# Substitutions in a minibinder against a Prunus B3 domain

The target is a TF-B3 domain-containing protein from Prunus, and the sequence used here may be a single domain of it. The site spans several strands and neighbouring loops and helices, mixing aromatic and sulfur-containing side chains with charged ones.

Target sequence: MWRVPANPSPFRNVWEIRKTLTTSDVGQNVSRTSSRLLLNTHMVKKSLLPYWSSRLINRVESQEGAAVTIYDCNTSSQHHLTFKYWKSSRTYVLIKKWNREFVRRRQLKAGDEIGFFWDVHRLMLMFSVLGRAGHQLPSFA

Starting minibinder, 73 residues: EEKYSPEVIALLKLREIMRQARAGNDPSSDIYFSMYRRAWRRVFRRDGGGARRARAADEDEDEEEERRRRRRR

Modelled complex:
């Protein structure tokens, strides 16, 4: 139990929230309703809410949502979005700038896998691209 | 292939160690926590070079970026 992991290269378990992006998440239909990232409600409840104050949870559930900082671990950059709970669908979302700050900037496509975890020390959401679907497609040889 | 800077790699390694230590009720978990905090400071030391109120200026820059995009359209 006092040991460094034997294979530290894969940081799989660090990314407690994972999602394979849908066409809607990447704005395939460039409507205003597709400029958001839906997050799995169970994962958010398990991996984010236990670390959040009641004040932050109330703001996430409010009409305006909560401003959050997201650190992109691949590019070492900070991004500011809104984290909100949509009561009608009982789901959590990242909105306001999701398309510009992530989909367009990182060229995210449906089938790509991304991950998040919450960092309690900086009070920010850590982000990484975990896999690219297009990387596998031209495998003809 | 997505890559991490050396500073981010160190941070992620320590977070994984810390996660495993907590899962095993390792009494050294506080030590790993302290190491994680120090590694984290190294990651953010390269964020801008200046530790001033430039964050408000970055928000103004975002506003200018949106105005520029609107003008082009």
């Amino acid at each position: 139990m006092w040991r460094v992991p034997a294979n530290p290269s894969p940081f799989r378990n660090v990314w407690e929230i994972r999602k394979t992006l849908t066409t809607s998440d990447v704005g395939q239909n460039v409507s205003r309703t597709s400029s958001r990232l839906l997050l799995n409600t169970h994962m958010v409840k398990k991996s984010l809410l236990p670390y959040w104050s009641s004040r932050l949870i109330n703001r996430v559930e409010s009409q305006e949502g909560a401003a959050v900082t997201i650190y992109d671990c691949n590019t070492s950059s900070q991004h500011h979005l809104t984290f909100k709970y949509w009561k009608s669908s009982r789901t959590y979302v990242l909105i306001k700038k999701w398309n510009r700050e992530f989909v367009r900037r990182r060229q995210l496509k449906a089938g790509d896998e991304i991950g998040f975890f919450w960092d309690v020390h900086r009070l920010m959401l850590m982000f990484s691209v975990l896999g690219r679907a297009g990387h596998q497609l031209p495998s003809f040889a | 292939e997505e890559k991490y800077s050396p500073e981010v790699i160190a941070l992620l390694k320590l977070r994984e160690i810390m996660r495993q230590a907590r899962a095993g009720n390792d009494p050294s978990s506080d030590i790993y926590f302290s190491m994680y905090r120090r590694a984290w400071r190294r990651v953010f030391r390269r964020d801008g070079g200046g530790a001033r109120r430039a964050r408000a200026a970055d928000e103004d820059e975002d506003e200018e970026e949106e105005r520029r995009r609107r003008r082009r359209r």

All structures and binding effects here are model predictions, so experiments might show something different.

At the start, binder Glu2 forms salt bridges with target Arg106 and Arg132. Binder Tyr4 and the first helix lie against a patch that includes target Phe11, Trp15, Cys73 and Phe117, while the second helix meets target Tyr71, Asp119, His121, Arg122, Met124 and Met126. Every substitution is in the binder. Each mutant is made from, and compared with, the best design so far, called the reference.

1. In the computational model, does E16A tighten or loosen the complex? It tightens it, and the mutant becomes the reference. In the first helix, binder Glu16 only grazes target Asn13 and Val14, and alanine keeps a faint contact with Val14. The binder resettles: its Arg19 leaves target Asn13 for a salt bridge with target Glu16, and its Phe44 loses target Tyr71 and Met124. Removing a nearby negative charge may free the arginine to pair across the interface.

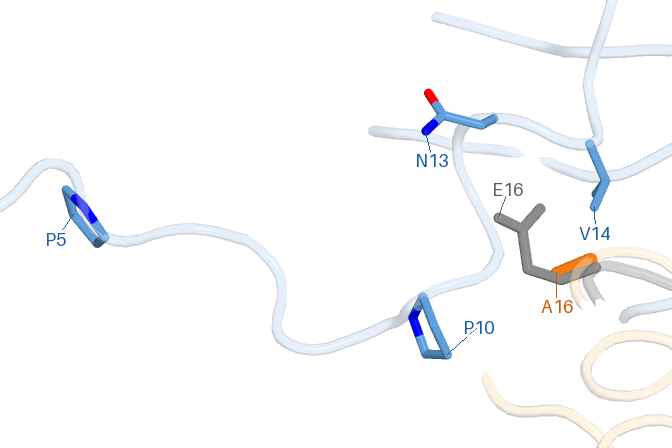
E16A is shown near target Pro5, Pro10, Asn13 and Val14, with the old side chain grey, the new one orange and target residues blue. Each close-up shows one of several predicted models, with close polar atoms joined by dashes; a bond that most other predictions lack is treated as absent in the text.

2. Do L12F and E61D together compromise binding? Yes, predicted binding suffers, and the reference stands. Binder Leu12, in the first helix, nestles against target Phe11, Trp15 and Phe117. Phenylalanine keeps these partners and adds target Cys73, but the binder moves. Its Tyr4 loses target Asn74, and its Phe44 replaces Trp40 against target Met124. Binder position 61 has no lasting contact in either form. The larger ring may crowd the aromatic patch, though this pair alone cannot establish that.

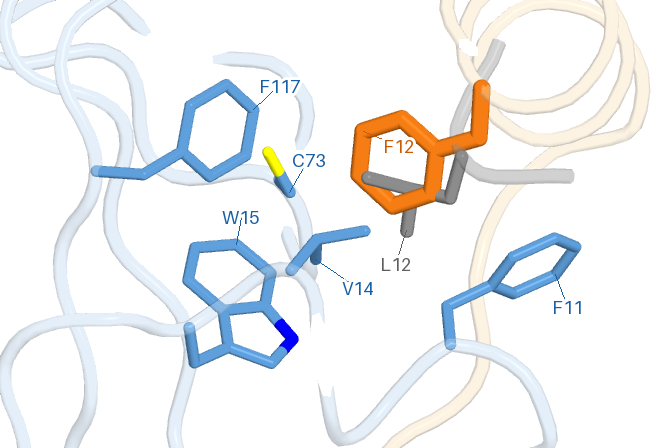
L12F is shown among target Phe11, Val14, Trp15, Cys73 and Phe117.

3. Does F33E with D58G improve binding to the target? Yes, in the model, and both are carried forward. In the second helix, binder Phe33 rests against target His121. Glutamate keeps that contact and adds a hydrogen bond, while binder Trp40 moves off the histidine. A carboxylate is a plausible partner for this polar ring, but the loop substitution D58G, although it makes no stable contact, could also contribute.

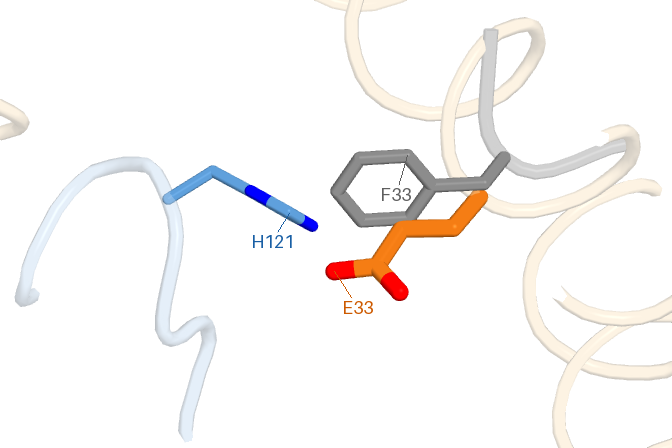
F33E is shown beside target His121.

4. Is E61D alone an upgrade over the reference? No, it is a sideways move in predicted binding and is not kept. Binder Glu61, in the fourth helix, has no regular partner, and aspartate merely brushes target Thr33. This suggests that L12F causes the loss in mutant 2, although the reference has since changed.

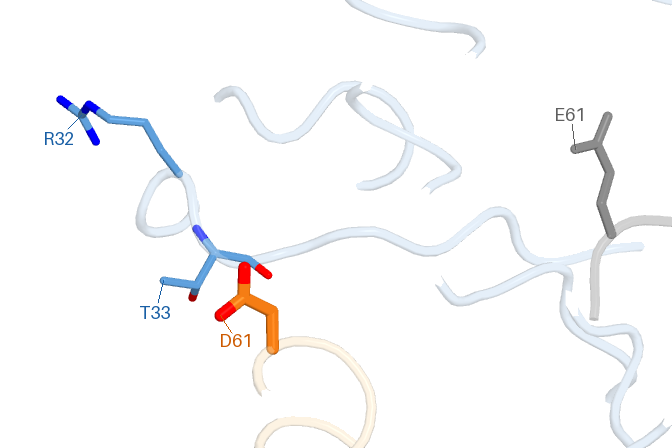
E61D is shown near target Arg32 and Thr33, with the old binder laid onto the new pose.

5. Is complex formation favoured or disfavoured by I17L? It is predicted to be favoured, so Leu17 joins the reference. Neither isoleucine nor leucine at this first-helix position engages the target consistently, but the binder adjusts and its Arg19 gains contact with target Val14. Leucine generally suits helices better than the beta-branched isoleucine, so the benefit may come indirectly, through how the helix forms or sits.

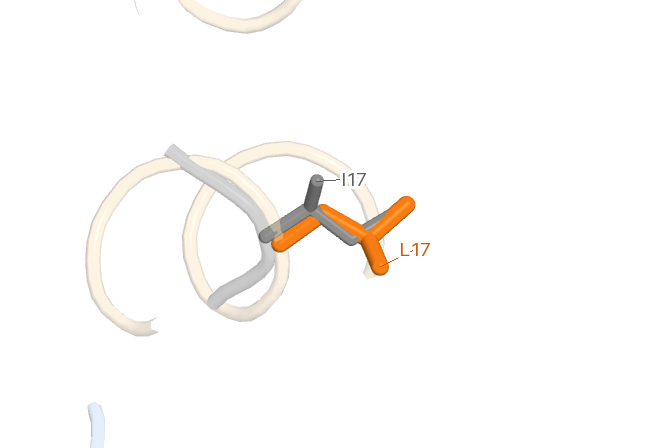
I17L is shown with no target residue close enough to draw.

6. Suppose Y36F and R55M are present. Does the design become a poorer binder? Yes, it is predicted to be poorer, and both are dropped. Binder Tyr36, in the second helix, lies against target Asp119 and His121 and hydrogen-bonds to the aspartate. Phenylalanine preserves the packing but lacks the hydroxyl for that bond. Binder Trp40 also loses target Met124, while binder Arg15 gains a hydrogen bond to the backbone of target Val14. Since binder loop position 55 stays unengaged, the missing hydroxyl is the likelier cause, though it is not tested alone.

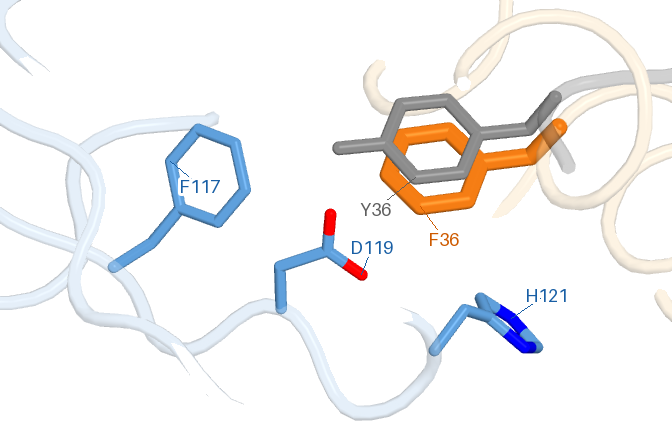
Y36F is shown with target Phe117, Asp119 and His121.

7. Does D60S tighten or loosen the modelled complex? Neither; predicted binding is about the same, and the reference stays. Neither aspartate nor serine holds on to the target from this fourth-helix position, so its charge appears to matter little.

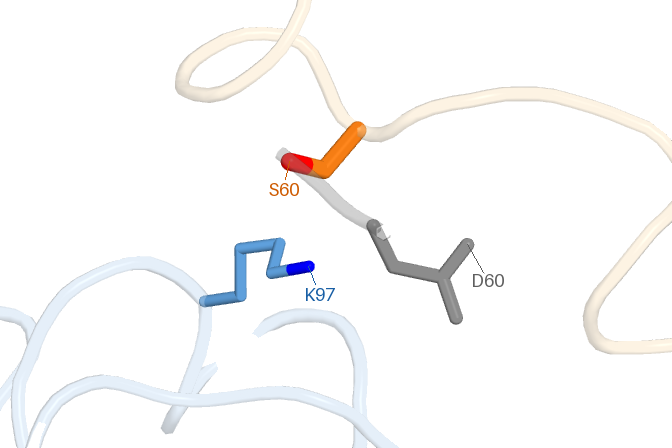
D60S is shown near target Lys97, with the old binder laid onto the new pose.

8. Does R67L compromise binding? No, predicted binding is intact, though no better, so the reference keeps Arg67. The binder repositions, but neither the charged nor the hydrophobic side chain finds a persistent target partner from this part of the fourth helix.

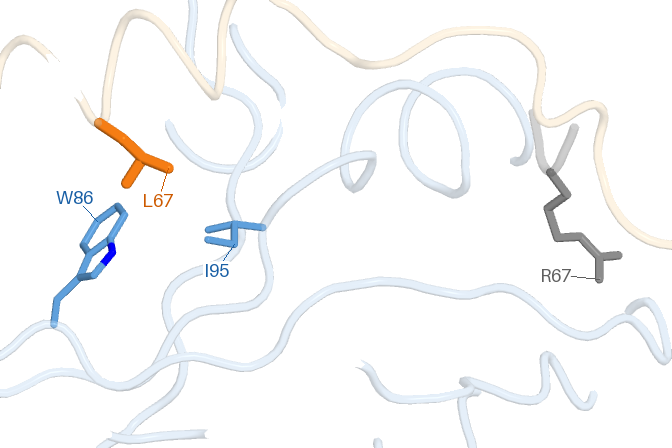
R67L is shown near target Trp86 and Ile95, with the old binder laid onto the new pose.

9. Do E2Q, D47Y, D60E and E63Y together improve binding? No, they make predicted binding worse, and none is kept. In the binder's opening loop, Glu2 pairs with target Arg106 and Arg132. Neutral glutamine loses those salt bridges, although it stays against target Val129 and hydrogen-bonds to the backbone of target Leu130. Binder loop residue 47 trades a hydrogen bond with target Tyr71 for contact with target Ser76, and binder positions 60 and 63 remain unengaged. The lost charge pairing is a reasonable suspect, but the substitutions are not separated.

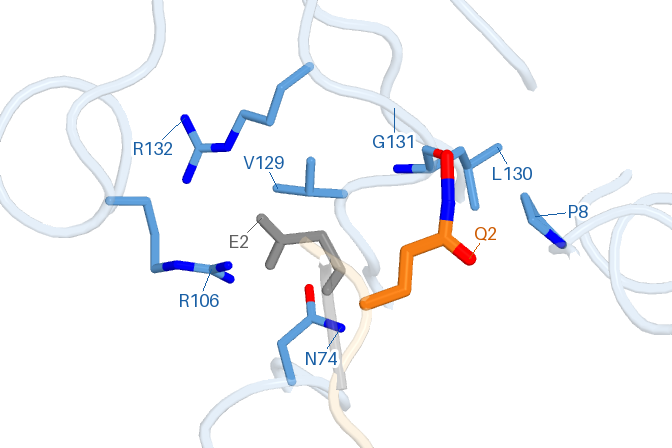
E2Q is shown with target residues including Arg106, Val129, Leu130 and Arg132.

10. Is Y4H with L12M an upgrade over the reference? No, it is a large predicted downgrade and is discarded. In the reference, binder Tyr4 fits against target Phe11, Cys73 and Asn74 and hydrogen-bonds to target Ser128, while binder Leu12 covers the adjoining aromatics. The mutant cannot be placed reliably, so its contacts are unknown. A smaller, more polar ring and a more flexible chain may together undermine this largely hydrophobic patch.

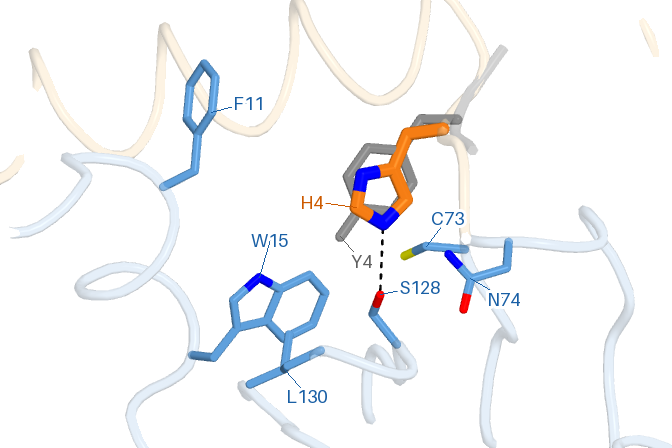
Y4H is shown with target residues including Phe11, Cys73, Asn74 and Ser128.

11. Is complex formation favoured or disfavoured by L12R, K13R, D62W and E63K? It is strongly disfavoured in the model, and the reference stands. Beforehand, binder Leu12 and Lys13 both touch target Phe11, binder Asp62 skims target Arg100, and binder Glu63 has no regular partner. Afterwards, no dependable binding arrangement emerges. Burying a charge where leucine meets the target's aromatic rings could be costly, but the other substitutions may share the blame.

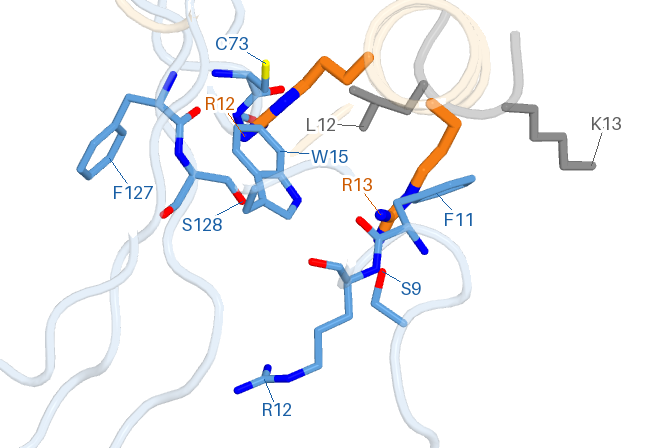
K13R and L12R are shown near target residues including Phe11, Arg12, Trp15 and Cys73, with the mutant laid onto the earlier design's pose.

12. Suppose E59R is present. Does the design become a poorer binder? No, it is predicted to be about as good as before, and the reference is unchanged. This binder loop position makes no sustained target contact with either residue, which may be why it tolerates a charge reversal.

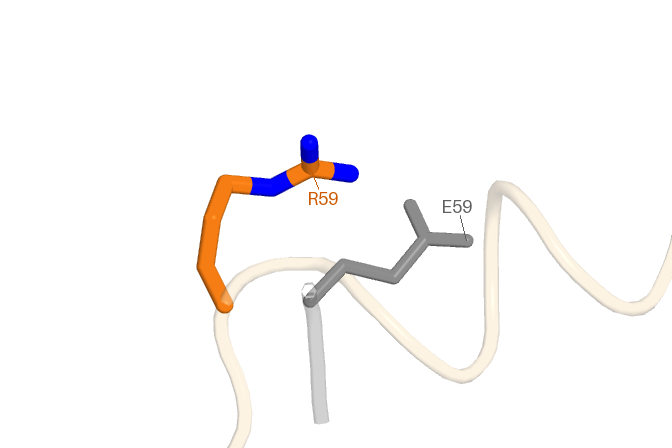
E59R is shown with the old binder laid onto the new pose and no target residue near enough to draw.

13. In the model, does K13F tighten or loosen the complex? Neither, so the reference retains Lys13. This first-helix lysine leans on target Phe11, and phenylalanine does the same after the binder adjusts. The hydrocarbon part of lysine may already supply what this contact needs.

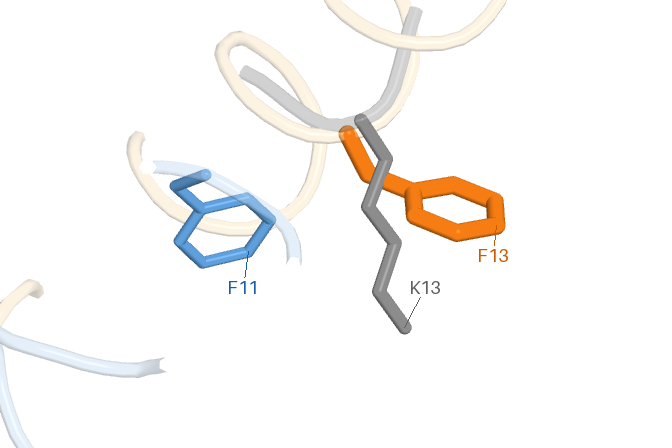
K13F is shown beside target Phe11.

14. Does W40Y compromise binding? Yes, predicted binding is severely compromised, and the mutant is set aside. From the second helix, binder Trp40 reaches target Tyr71, Asp119, Arg122, Met124 and Met126 and hydrogen-bonds to Asp119. In the altered complex, tyrosine retains only Arg122. It appears unable to reproduce the indole's fit, and no other binder residue gains contacts to compensate.

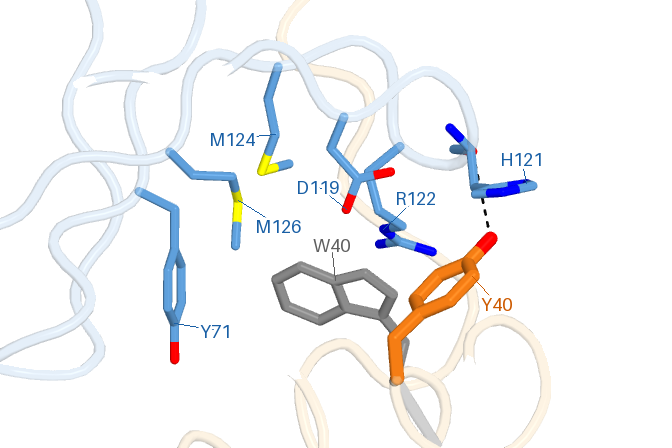
W40Y is shown with target Tyr71, Asp119, His121, Arg122, Met124 and Met126.

15. Does D47M with E64I improve binding? No, the predicted effect is roughly neutral, and neither is kept. Binder Asp47 hydrogen-bonds to target Tyr71, whereas methionine lies along target Tyr71 and Gln78. Binder Arg19 loses target Val14, and binder position 64 is unengaged either way. The new packing may roughly offset what is lost.

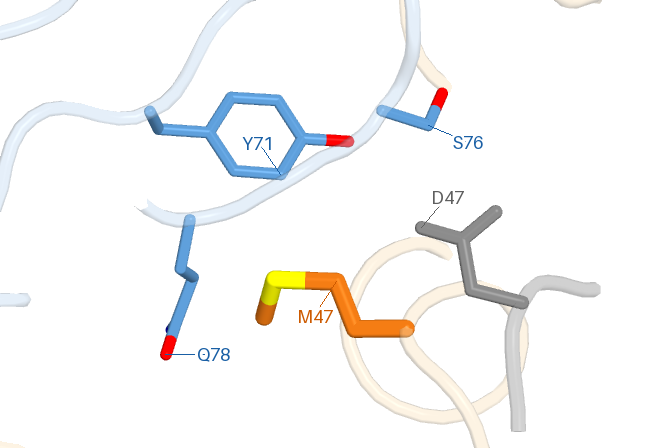
D47M is shown with target Tyr71, Ser76 and Gln78.

16. Is E2D with R19V an upgrade over the reference? Yes, it is a predicted upgrade, and both are carried forward. Binder Asp2 preserves the salt bridges to target Arg106 and Arg132 and the contact with Val129, adding a backbone hydrogen bond with target Asn74. Binder Val19 only grazes target Asn13, giving up arginine's hydrogen bond there, its contact with target Val14 and its salt bridge to target Glu16. Meanwhile, binder Ala16 gains a backbone hydrogen bond with target Asn13. The shorter side chains may permit a closer fit, but neither can be credited alone.

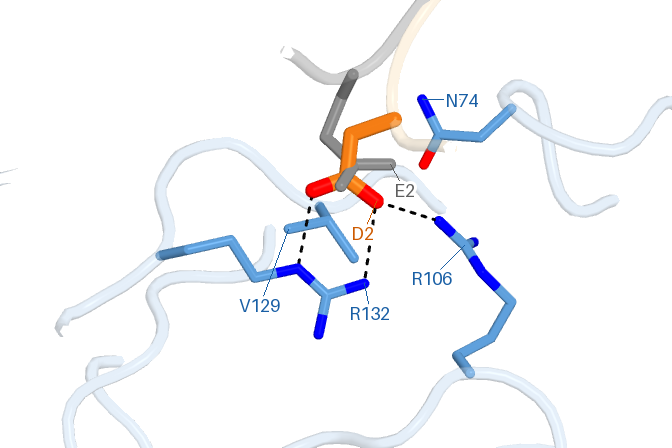
E2D is shown with target Asn74, Arg106, Val129 and Arg132.

17. Is complex formation favoured or disfavoured by E1N, W40V, G58Q and E66W? It is favoured in the model, and this mutant becomes the reference. Binder Asn1 keeps the backbone hydrogen bond to target Arg106, and binder positions 58 and 66 remain without stable partners. Of tryptophan's contacts, Val40 retains only packing with target Asp119 and Arg122, but binder Phe44 now gains target Tyr71, Met124 and Met126. Binder Glu33 leaves target His121, and binder Asp47 loses its hydrogen bond to target Tyr71. Valine, unlike tyrosine, may leave room for Phe44 to take over the vacated surface, though its effect is not isolated.

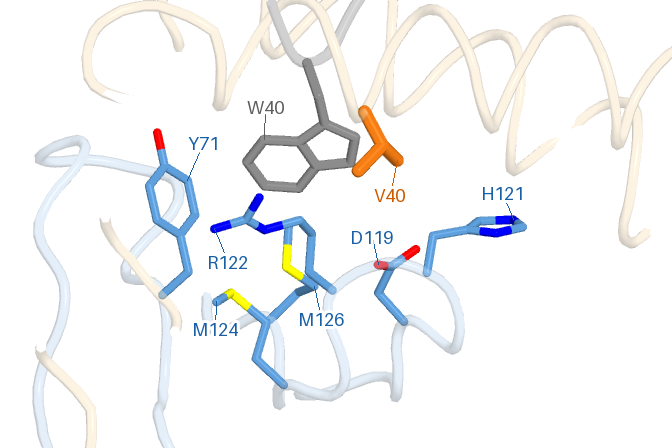
W40V is shown with target Tyr71, Asp119, His121, Arg122, Met124 and Met126.

Mutant 17 is the best design overall and is predicted to bind far better than the start. It carries E1N, E2D, E16A, I17L, R19V, F33E, W40V, D58Q (by way of glycine) and E66W.

Final sequence: NDKYSPEVIALLKLRALMVQARAGNDPSSDIYESMYRRAVRRVFRRDGGGARRARAAQEDEDEEEWRRRRRRR

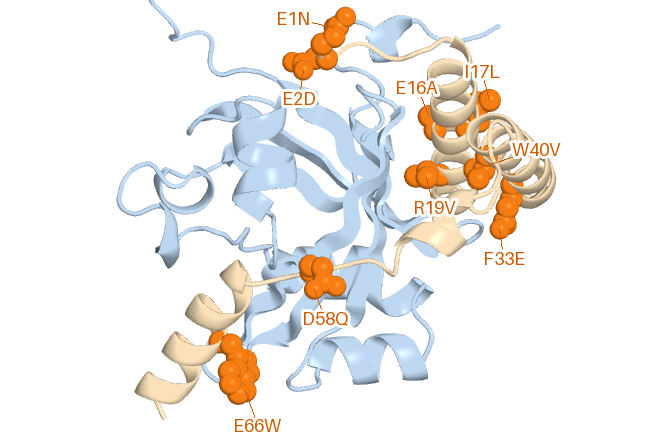
The whole final complex is shown with the target pale blue, the binder pale orange and side chains that differ from the start as orange spheres.

The predictions favour an interface carried by the binder's opening loop and first two helices. They prefer an acidic residue at binder position 2, facing target Arg106 and Arg132, with tyrosine at 4 and leucine at 12 against the patch around target Phe11. Alanine at binder position 16 and leucine at 17 each help, apparently indirectly. In the second helix, they favour Tyr36, hydrogen-bonded to target Asp119, and hydrophobic cover for target Tyr71, Met124 and Met126, supplied either by Trp40 or by Phe44 alongside a small Val40.

The clearest thing to avoid is tyrosine at binder position 40. Mutants with several substitutions also argue against neutralising position 2, putting histidine at 4, placing a bulky ring or a charge at 12, and removing the hydroxyl at 36. An aromatic ring at 13 brings no predicted gain, and neither do the single substitutions tried between binder positions 59 and 67, which have little contact with the target.